# Substitutions in a nanobody designed against a marsupial galectin

The target was a galectin from Diprotodontia, possibly a single domain of the protein. All structures and binding effects described here were computed, and none was measured in a laboratory.

Target sequence: MANEMIATNLDLQPGVCIKIVGDVPPDAKCFRVNLGKDEHNFALHFNPRFNACDDTNTIICNSKQEGSWGTEQRETNFPFLPGSRVEVCMTFEGNQFTVRLPDDSQISFPNRLNLETINFLQVGGDFKLKTVDFE

Starting nanobody, 120 residues: QVQLQESGGGLVQAGGSLRLSCAASGSILSIFNMGWYRQAPGKQRELVAHSYSGYEPEYADSVKGRFTISRDNAKNTVYLQMNSLKPEDTAVYYCNAFVRLSPRRLEDYWGQGTQVTVSS

In silico complex, binder last:
Amino acid sequence: MANEMIATNLDLQPGVCIKIVGDVPPDAKCFRVNLGKDEHNFALHFNPRFNACDDTNTIICNSKQEGSWGTEQRETNFPFLPGSRVEVCMTFEGNQFTVRLPDDSQISFPNRLNLETINFLQVGGDFKLKTVDFE
Amino acid sequence: QVQLQESGGGLVQAGGSLRLSCAASGSILSIFNMGWYRQAPGKQRELVAHSYSGYEPEYADSVKGRFTISRDNAKNTVYLQMNSLKPEDTAVYYCNAFVRLSPRRLEDYWGQGTQVTVSS
Repeated sequence: MANEMIATNLDLQPGVCIKIVGDVPPDAKCFRVNLGKDEHNFALHFNPRFNACDDTNTIICNSKQEGSWGTEQRETNFPFLPGSRVEVCMTFEGNQFTVRLPDDSQISFPNRLNLETINFLQVGGDFKLKTVDFE
Repeated sequence: QVQLQESGGGLVQAGGSLRLSCAASGSILSIFNMGWYRQAPGKQRELVAHSYSGYEPEYADSVKGRFTISRDNAKNTVYLQMNSLKPEDTAVYYCNAFVRLSPRRLEDYWGQGTQVTVSS
């Protein structure tokens, strides 16, 4: 996994808000935030696509279980600007995730893997990560 | 205050070798990743090598087989052994570390860079 920032053994419990701050370059194509158990098991794959995989300004959410991708959830509200500082807040609620976007809108995504804790965080793509806070 | 200090850059002839070092200092609870990026004049910064805790290192295709990343965890130091250097390896090399500062805070840090120049 090239150009990836990976944190493991996080032991994040339901109720945690994961606040991720970074810079999106002016020529960004996509970025991703993965939460889960490990690199083969994402309870949340959050993938804003500016221009990637034949998608334009579309947010993809998905899961990956034992290496297999689930069904994509697609969002056309795309409040990300190339060349800007971005803050995304992801709340692990137990049965689902809530992602608060820069325009204060929200995406909900089910915890399809039924993970009781989140131990894995990965940030990659066109996103220059600065900080992660667990609140 | 976490600081990353690179060393070991310089001028070398094509085919030569250099070893870069980067030490992380400051109040750090743990380090998840340390790695090297480079930026040549007029180009975007690119990954060279990343060392992940618990995973195999990753390398850019252009350096595989020639460069080796390693860590000394007791010293919070990452190394880049660069062999068979080519003029296209000329760049400023930046150290990067993704660290846990506290139970509630992770941060991504960058060094100031060290110049590597490979002459033909």

Numbering runs sequentially along each chain, without an antibody scheme. Residues belong to the binder unless marked as the target's.

The starting design lay along the target's two terminal strands. In CDR3, Arg104, Leu106 and Asp108 paired backbone to backbone with target Phe134, Val132 and Lys130. Arg105 formed a salt bridge with target Asp133, and Phe98 covered target Met5, Ile6, Ala7 and Leu129. Phe32 and Asn33 of CDR1 met the target's N-terminal stretch, as did His50, Tyr52 and Glu58 of CDR2, while Tyr55 reached target Glu39.

Each variant was made from the best design so far, called the parent sequence, and compared with it.

## Glu32 and Asp33

Relative to the parent sequence, glutamate in place of Phe32 with aspartate in place of Asn33 was predicted to disfavor complex formation. Asp33 kept the hydrogen bond to the backbone of target Ile6. Glu32 gained one to the backbone of target Thr8 but lost the ring's contact with target Leu10, probably a poor trade on a nonpolar patch.

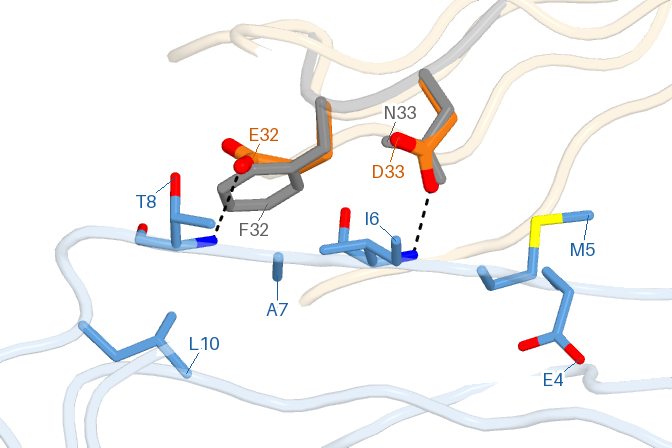
Positions 32 and 33 changed to Glu and Asp near target Ile6, Ala7, Thr8 and Leu10, with old side chains gray, new ones orange and target residues blue. Only one of the repeated predictions is pictured each time, with dashes for its possible hydrogen bonds; only those that persist from model to model count as bonds in the text.

## Asp33 and Pro52

Given aspartate in place of Asn33 and proline in place of Tyr52, the model expected diminished binding. Tyr52 had hydrogen-bonded to the backbone of target Met1 and Glu4, whereas proline made no lasting contact. Asp33 also let go of target Ile6, so the loss of two holds on the N-terminal stretch may explain the result.

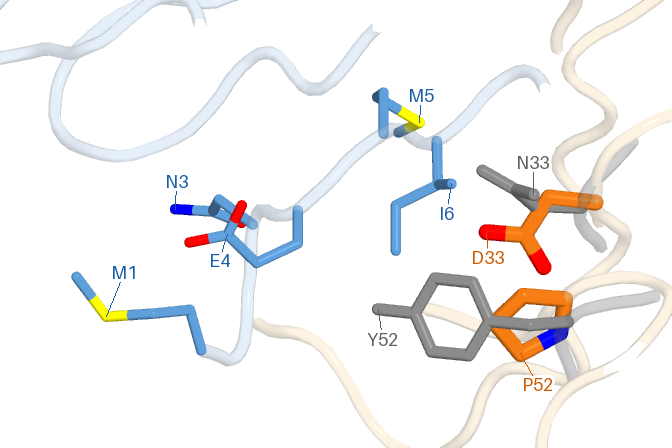
Asp in place of Asn33 and Pro in place of Tyr52, near target Met1, Glu4 and Ile6.

## Pro52 and Leu108

Proline in place of Tyr52 with leucine in place of Asp108 seemed to help predicted binding. Pro52 again gave up the tyrosine's contacts. Leu108 kept the backbone bond to target Lys130 and the contact with target Met5, and added target Leu129. A nonpolar side chain plausibly suited those two neighbors better than a carboxylate, though it was not tested alone. This variant became the parent sequence.

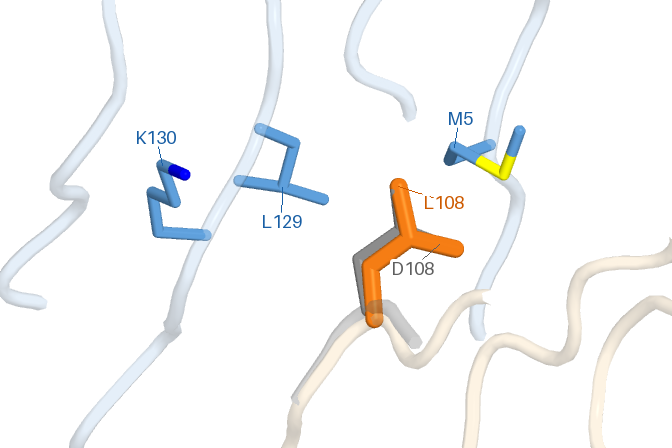
Leu in place of Asp108, beside target Met5, Leu129 and Lys130.

## His105 and Glu108

With histidine in place of Arg105 and glutamate in place of Leu108, predicted binding deteriorated sharply. His105 reduced the salt bridge with target Asp133 to a hydrogen bond. Glu108 gained a salt bridge with target Lys130 but left target Met5 and Leu129, and Phe98 lost part of its packing. The new ion pair apparently could not cover these losses.

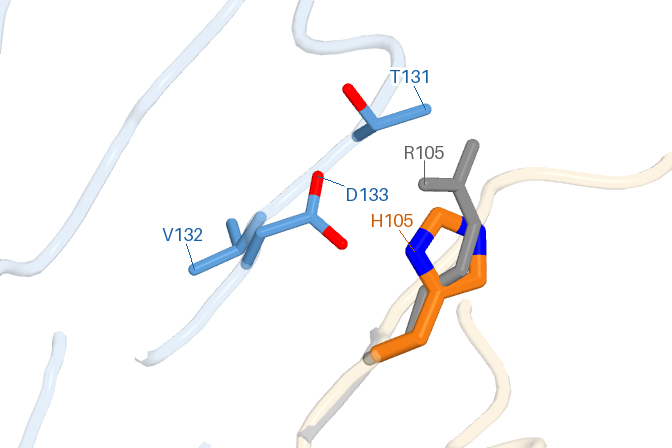
His in place of Arg105, near target Thr131 and Asp133.

## Val100 and Val104

Between the parent sequence and a variant with valine in place of both Arg100 and Arg104, the parent was by far the better predicted binder. The nanobody adopted a different pose, with the backbone at position 104 bonded to target Ile6 instead of target Phe134. Arg100 had only grazed the target and Val100 had no stable contact, so the contacts did not reveal why the pose changed.

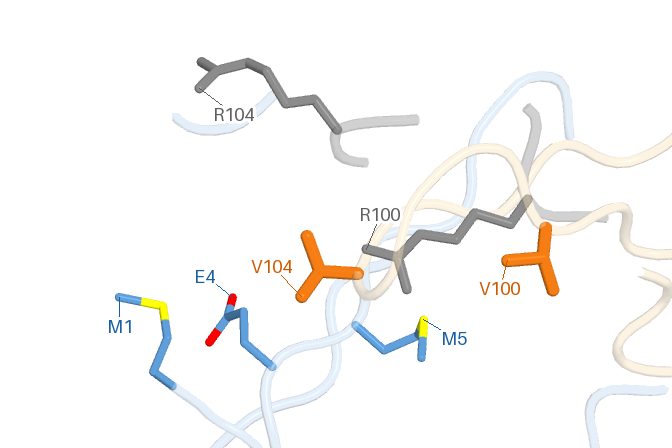
Val in place of Arg100 and Arg104, with the old binder laid onto the new pose near target Met1, Glu4 and Met5.

## Ile58 and Lys98

Isoleucine in place of Glu58 with lysine in place of Phe98 was predicted to strongly disfavor complex formation. The model found no reliable pose. Glu58 had touched only target Met1, whereas Phe98 had covered a cluster of nonpolar residues, where burying a charge would probably be costly.

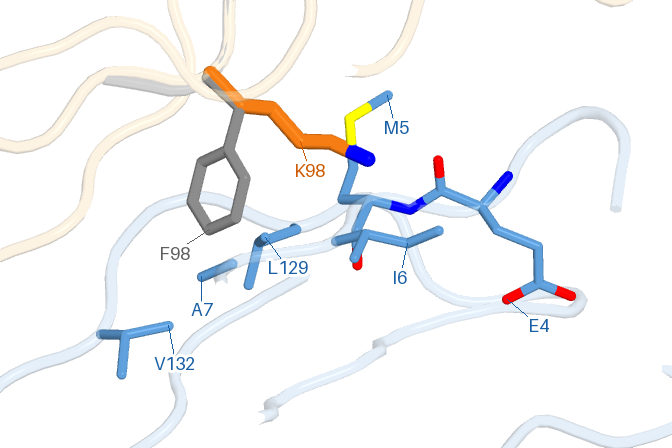
Lys in place of Phe98, laid onto the earlier pose near target Met5, Ile6, Ala7 and Leu129.

## Ser33 and Phe107

Given serine in place of Asn33 and phenylalanine in place of Glu107, the model expected much weaker binding. Ser33, perhaps too short, lost the contacts with target Met5 and Ile6, and Phe107 only brushed target Thr131, against which Glu107 had rested. The pose shifted, and Tyr55 parted from target Glu39.

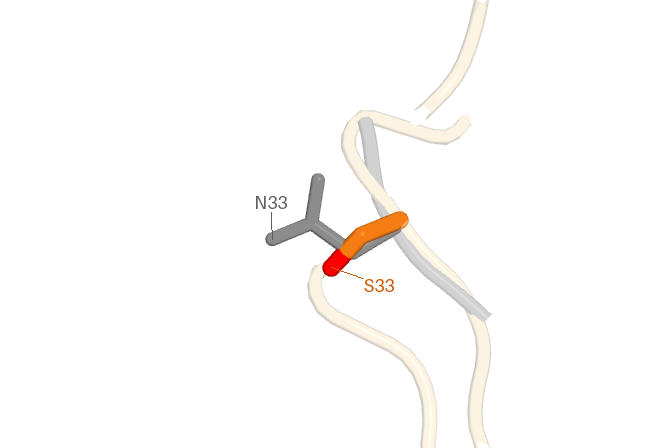
Ser in place of Asn33, with the old binder laid onto the new pose and no target residue close enough to draw.

## Arg58 and Ile98

Arginine in place of Glu58 with isoleucine in place of Phe98 seemed to hurt predicted binding badly. Again no dependable pose emerged. Isoleucine is nonpolar, so position 98 may need the breadth of a ring as well, although Arg58 could also have been responsible.

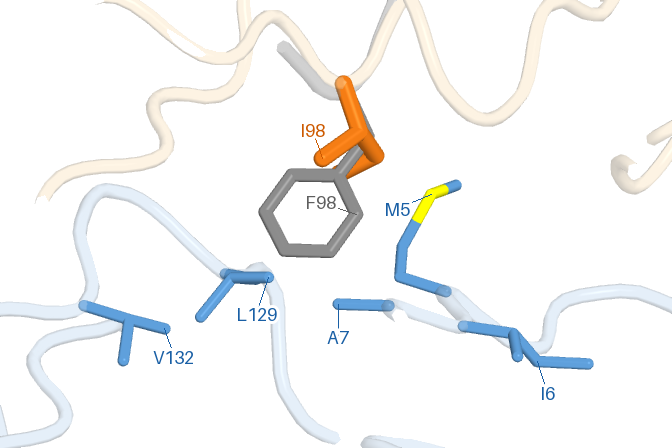
Ile in place of Phe98, laid onto the earlier pose near target Met5, Ile6, Ala7 and Leu129.

## Lys55 and Phe106

With lysine in place of Tyr55 and phenylalanine in place of Leu106, predicted binding fell steeply. Lys55 exchanged packing and a hydrogen bond with target Glu39 for a salt bridge. Phe106 kept the leucine's contacts and also reached target Ala7, Leu10 and Leu121. However, the pose shifted, and Asn33 and His50 lost contacts with the N-terminal strand. The larger ring may have displaced its neighbors.

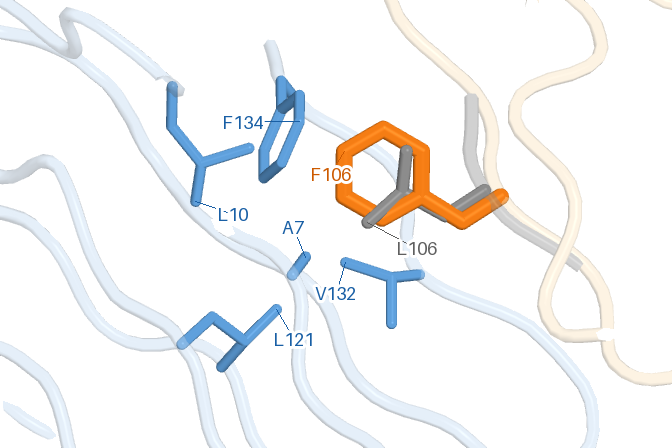
Phe in place of Leu106, among target Ala7, Leu10, Leu121, Val132 and Phe134.

## Asp33 and Lys58

Between the parent sequence and a variant with aspartate in place of Asn33 and lysine in place of Glu58, the variant was the better predicted binder. Lys58 left target Met1 for a salt bridge with target Glu39, and Asp33 kept the bond to target Ile6. Framework residues Tyr37 and Gln44 gained hydrogen bonds to the backbone of target Glu4 and to target Asp27, while His50 and Tyr55 each lost one.

Since Asp33 had appeared in two less favorable variants, the charge reversal beside an acidic loop was the likelier, though unproven, cause. Both substitutions joined the parent sequence.

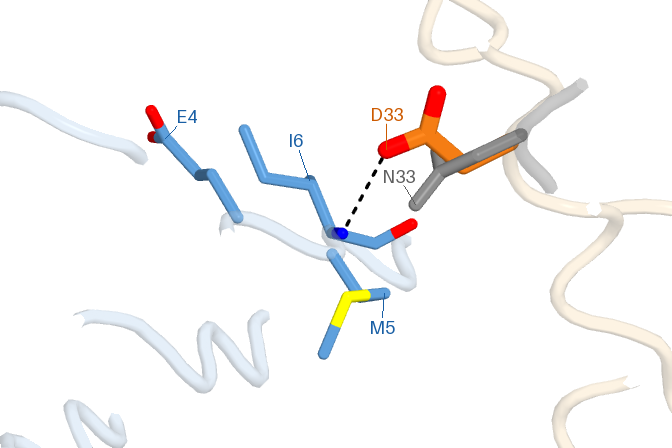
Asp in place of Asn33, beside target Glu4, Met5 and Ile6.

## Pro53 and Ile59

Relative to the new parent, proline in place of Ser53 with isoleucine in place of Tyr59 was predicted to disfavor complex formation. Position 59 had no stable target contact either way. Pro53 pressed more closely on target Thr8, but Tyr55 lost that residue and His50 lost target Ile6, perhaps because proline constrained CDR2.

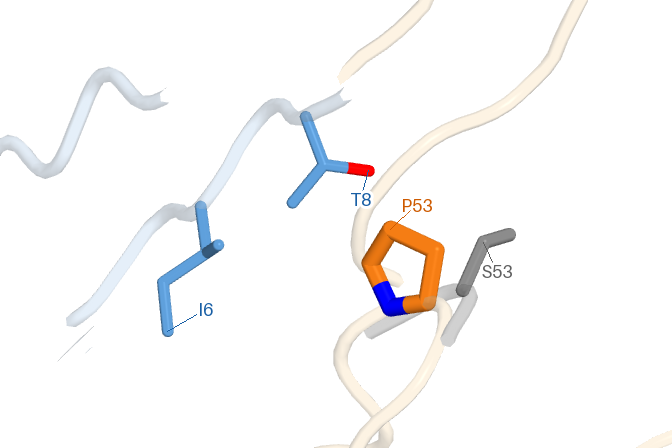
Pro in place of Ser53, near target Ile6 and Thr8.

## Arg55 and Phe108

Given arginine in place of Tyr55 and phenylalanine in place of Leu108, the model expected greatly diminished binding. In the parent, Tyr55 lay against target Thr8, Glu39 and Phe120 and bonded to the backbone of that glutamate. Arg55 offered only a salt bridge to it. Phe108 reached nothing that leucine had not, and the framework bonds from Tyr37 and Gln44 disappeared.

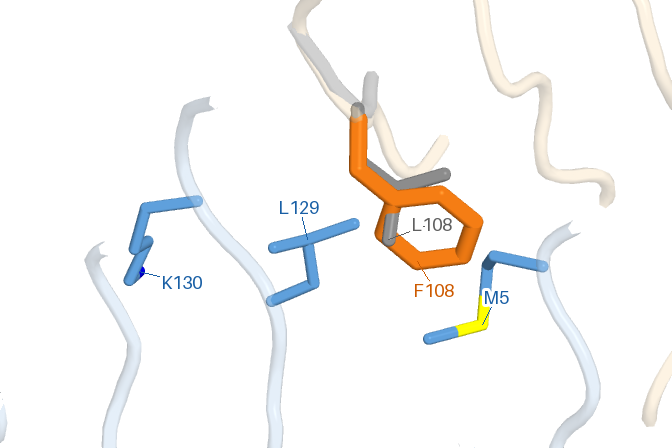
Phe in place of Leu108, beside target Met5, Leu129 and Lys130.

## His55 and Phe108

Histidine in place of Tyr55 with phenylalanine in place of Leu108 seemed to hurt predicted binding severely. The smaller ring of His55 retained only the packing against target Glu39, suggesting that aromatic character alone was not enough. Phe108 again matched the leucine's contacts, leaving its share of the loss unclear.

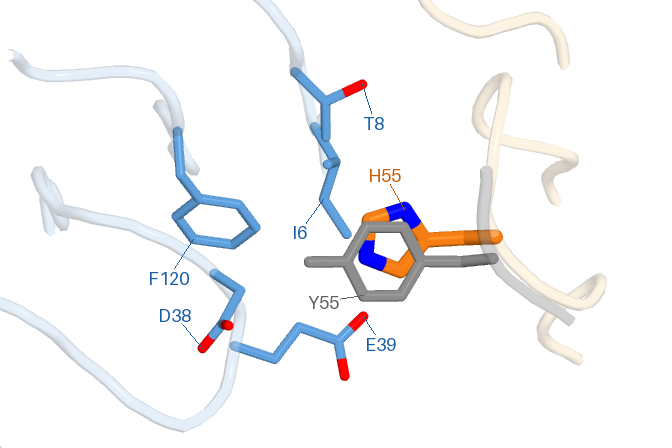
His in place of Tyr55, near target Thr8, Glu39 and Phe120.

## Phe33 and Tyr105

With phenylalanine in place of Asp33 and tyrosine in place of Arg105, predicted binding deteriorated greatly. No pose could be assigned with confidence. Phenylalanine has no side-chain group to bond with target Ile6, and tyrosine cannot form a salt bridge with target Asp133, so either could have mattered.

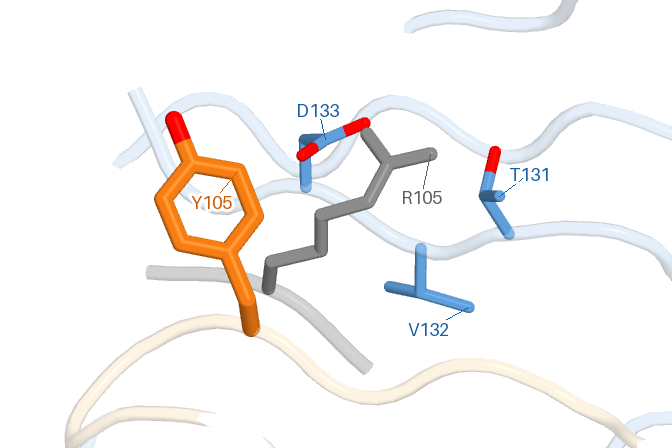
Tyr in place of Arg105, laid onto the earlier pose near target Thr131 and Asp133.

## Tyr50 and Leu105

Between the parent sequence and a variant with tyrosine in place of His50 and leucine in place of Arg105, the parent was the much better predicted binder. Tyr50 kept target Glu4 but lost target Ile6, and Tyr37 and Tyr55 also shed contacts. Leu105 merely skimmed the C-terminal strand. As with histidine and tyrosine at this position, losing the salt bridge to target Asp133 probably contributed.

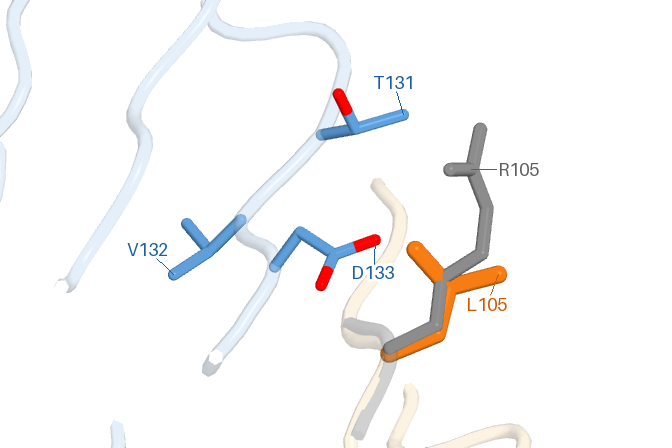
Leu in place of Arg105, near target Thr131, Val132 and Asp133.

## Arg55 and Tyr58

Arginine in place of Tyr55 with tyrosine in place of Lys58 was predicted to disfavor complex formation. Arg55 took over the salt bridge with target Glu39 and touched target Ile6, but gave up target Thr8 and Phe120. Tyr58 found no lasting partner. The ring and the charge thus seemed better placed as the parent had them.

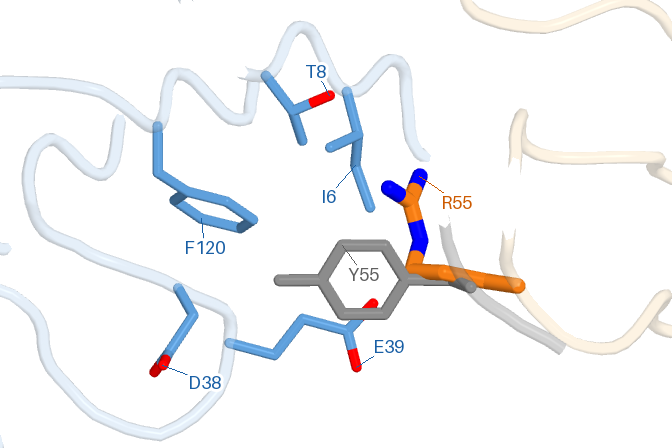
Arg in place of Tyr55, near target Ile6, Thr8, Glu39 and Phe120.

## Tyr32 and Ser104

Given tyrosine in place of Phe32 and serine in place of Arg104, the model expected weaker binding. Tyr32 still rested on target Ala7 and Leu10, and Ser104 kept the backbone bond to target Phe134. These unchanged contacts did not explain the decline.

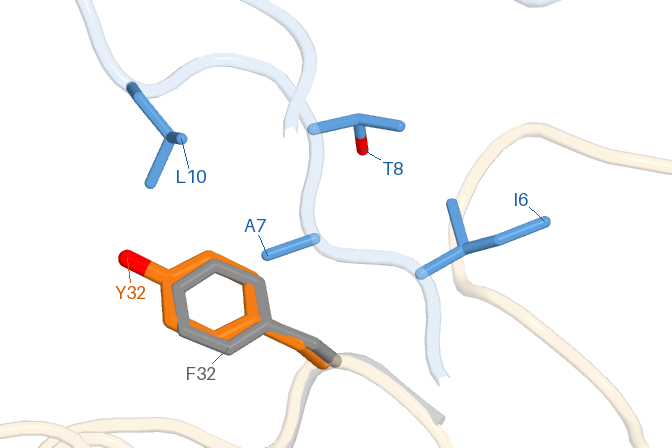
Tyr in place of Phe32, beside target Ala7 and Leu10.

## Tyr98 and Lys100

Tyrosine in place of Phe98 with lysine in place of Arg100 seemed to hurt predicted binding greatly. Tyr98 kept target Met5 and Leu129 but lost target Ile6, Ala7 and Val132, and Leu106 and Leu108 each lost a contact. The hydroxyl may have fitted poorly in this nonpolar cluster. Lys100 also gave up the arginine's faint contacts with target Leu10 and Phe134.

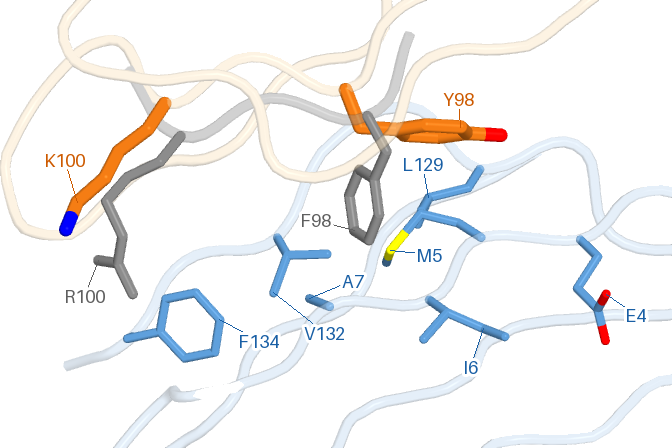
Tyr in place of Phe98 and Lys in place of Arg100, near target Met5, Ile6, Ala7, Leu129, Val132 and Phe134.

## The resulting design

The best design overall carried aspartate in place of Asn33, proline in place of Tyr52, lysine in place of Glu58 and leucine in place of Asp108. It was predicted to bind far better than the starting design, with a confidently modelled interface in which Pro52 now rested against target Ile6.

Final sequence: QVQLQESGGGLVQAGGSLRLSCAASGSILSIFDMGWYRQAPGKQRELVAHSPSGYEPKYADSVKGRFTISRDNAKNTVYLQMNSLKPEDTAVYYCNAFVRLSPRRLELYWGQGTQVTVSS

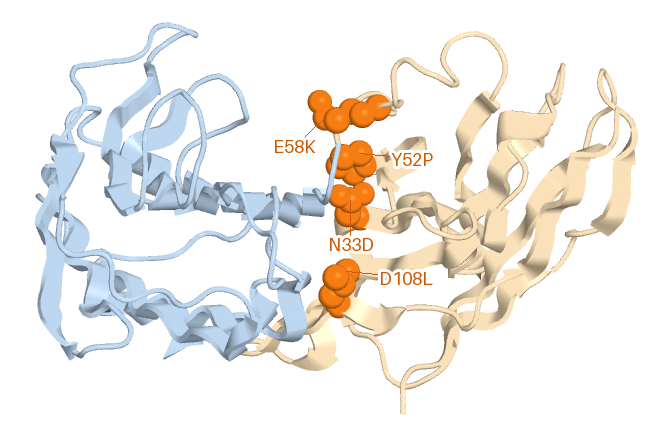
The whole final complex, with the target pale blue, the binder pale orange and side chains that differ from the start as orange spheres.

## What this target wants from a binder

Because substitutions came in pairs, preferences at single positions remain inferences. The predictions favored a CDR3 whose backbone paired with the target's C-terminal strand at positions 104, 106 and 108. Around it, they favored nonpolar side chains of fitting size: Phe98 and Leu108 over target Met5 and Leu129, Leu106 against target Val132 and Phe134, and Phe32 on target Ala7 and Leu10.

Among polar contacts, they favored Arg105 opposite target Asp133, Lys58 opposite target Glu39, and aspartate or asparagine at 33 to bond with the backbone of target Ile6. Tyrosine suited position 55, where it both packed and hydrogen-bonded, and histidine suited position 50.

The predictions argued against charges or hydroxyls at the nonpolar positions, against enlarging either leucine to phenylalanine, and against trading broad packing for a lone salt bridge. They also gave reason to leave Arg100 and Arg104 alone, although the contacts did not show why.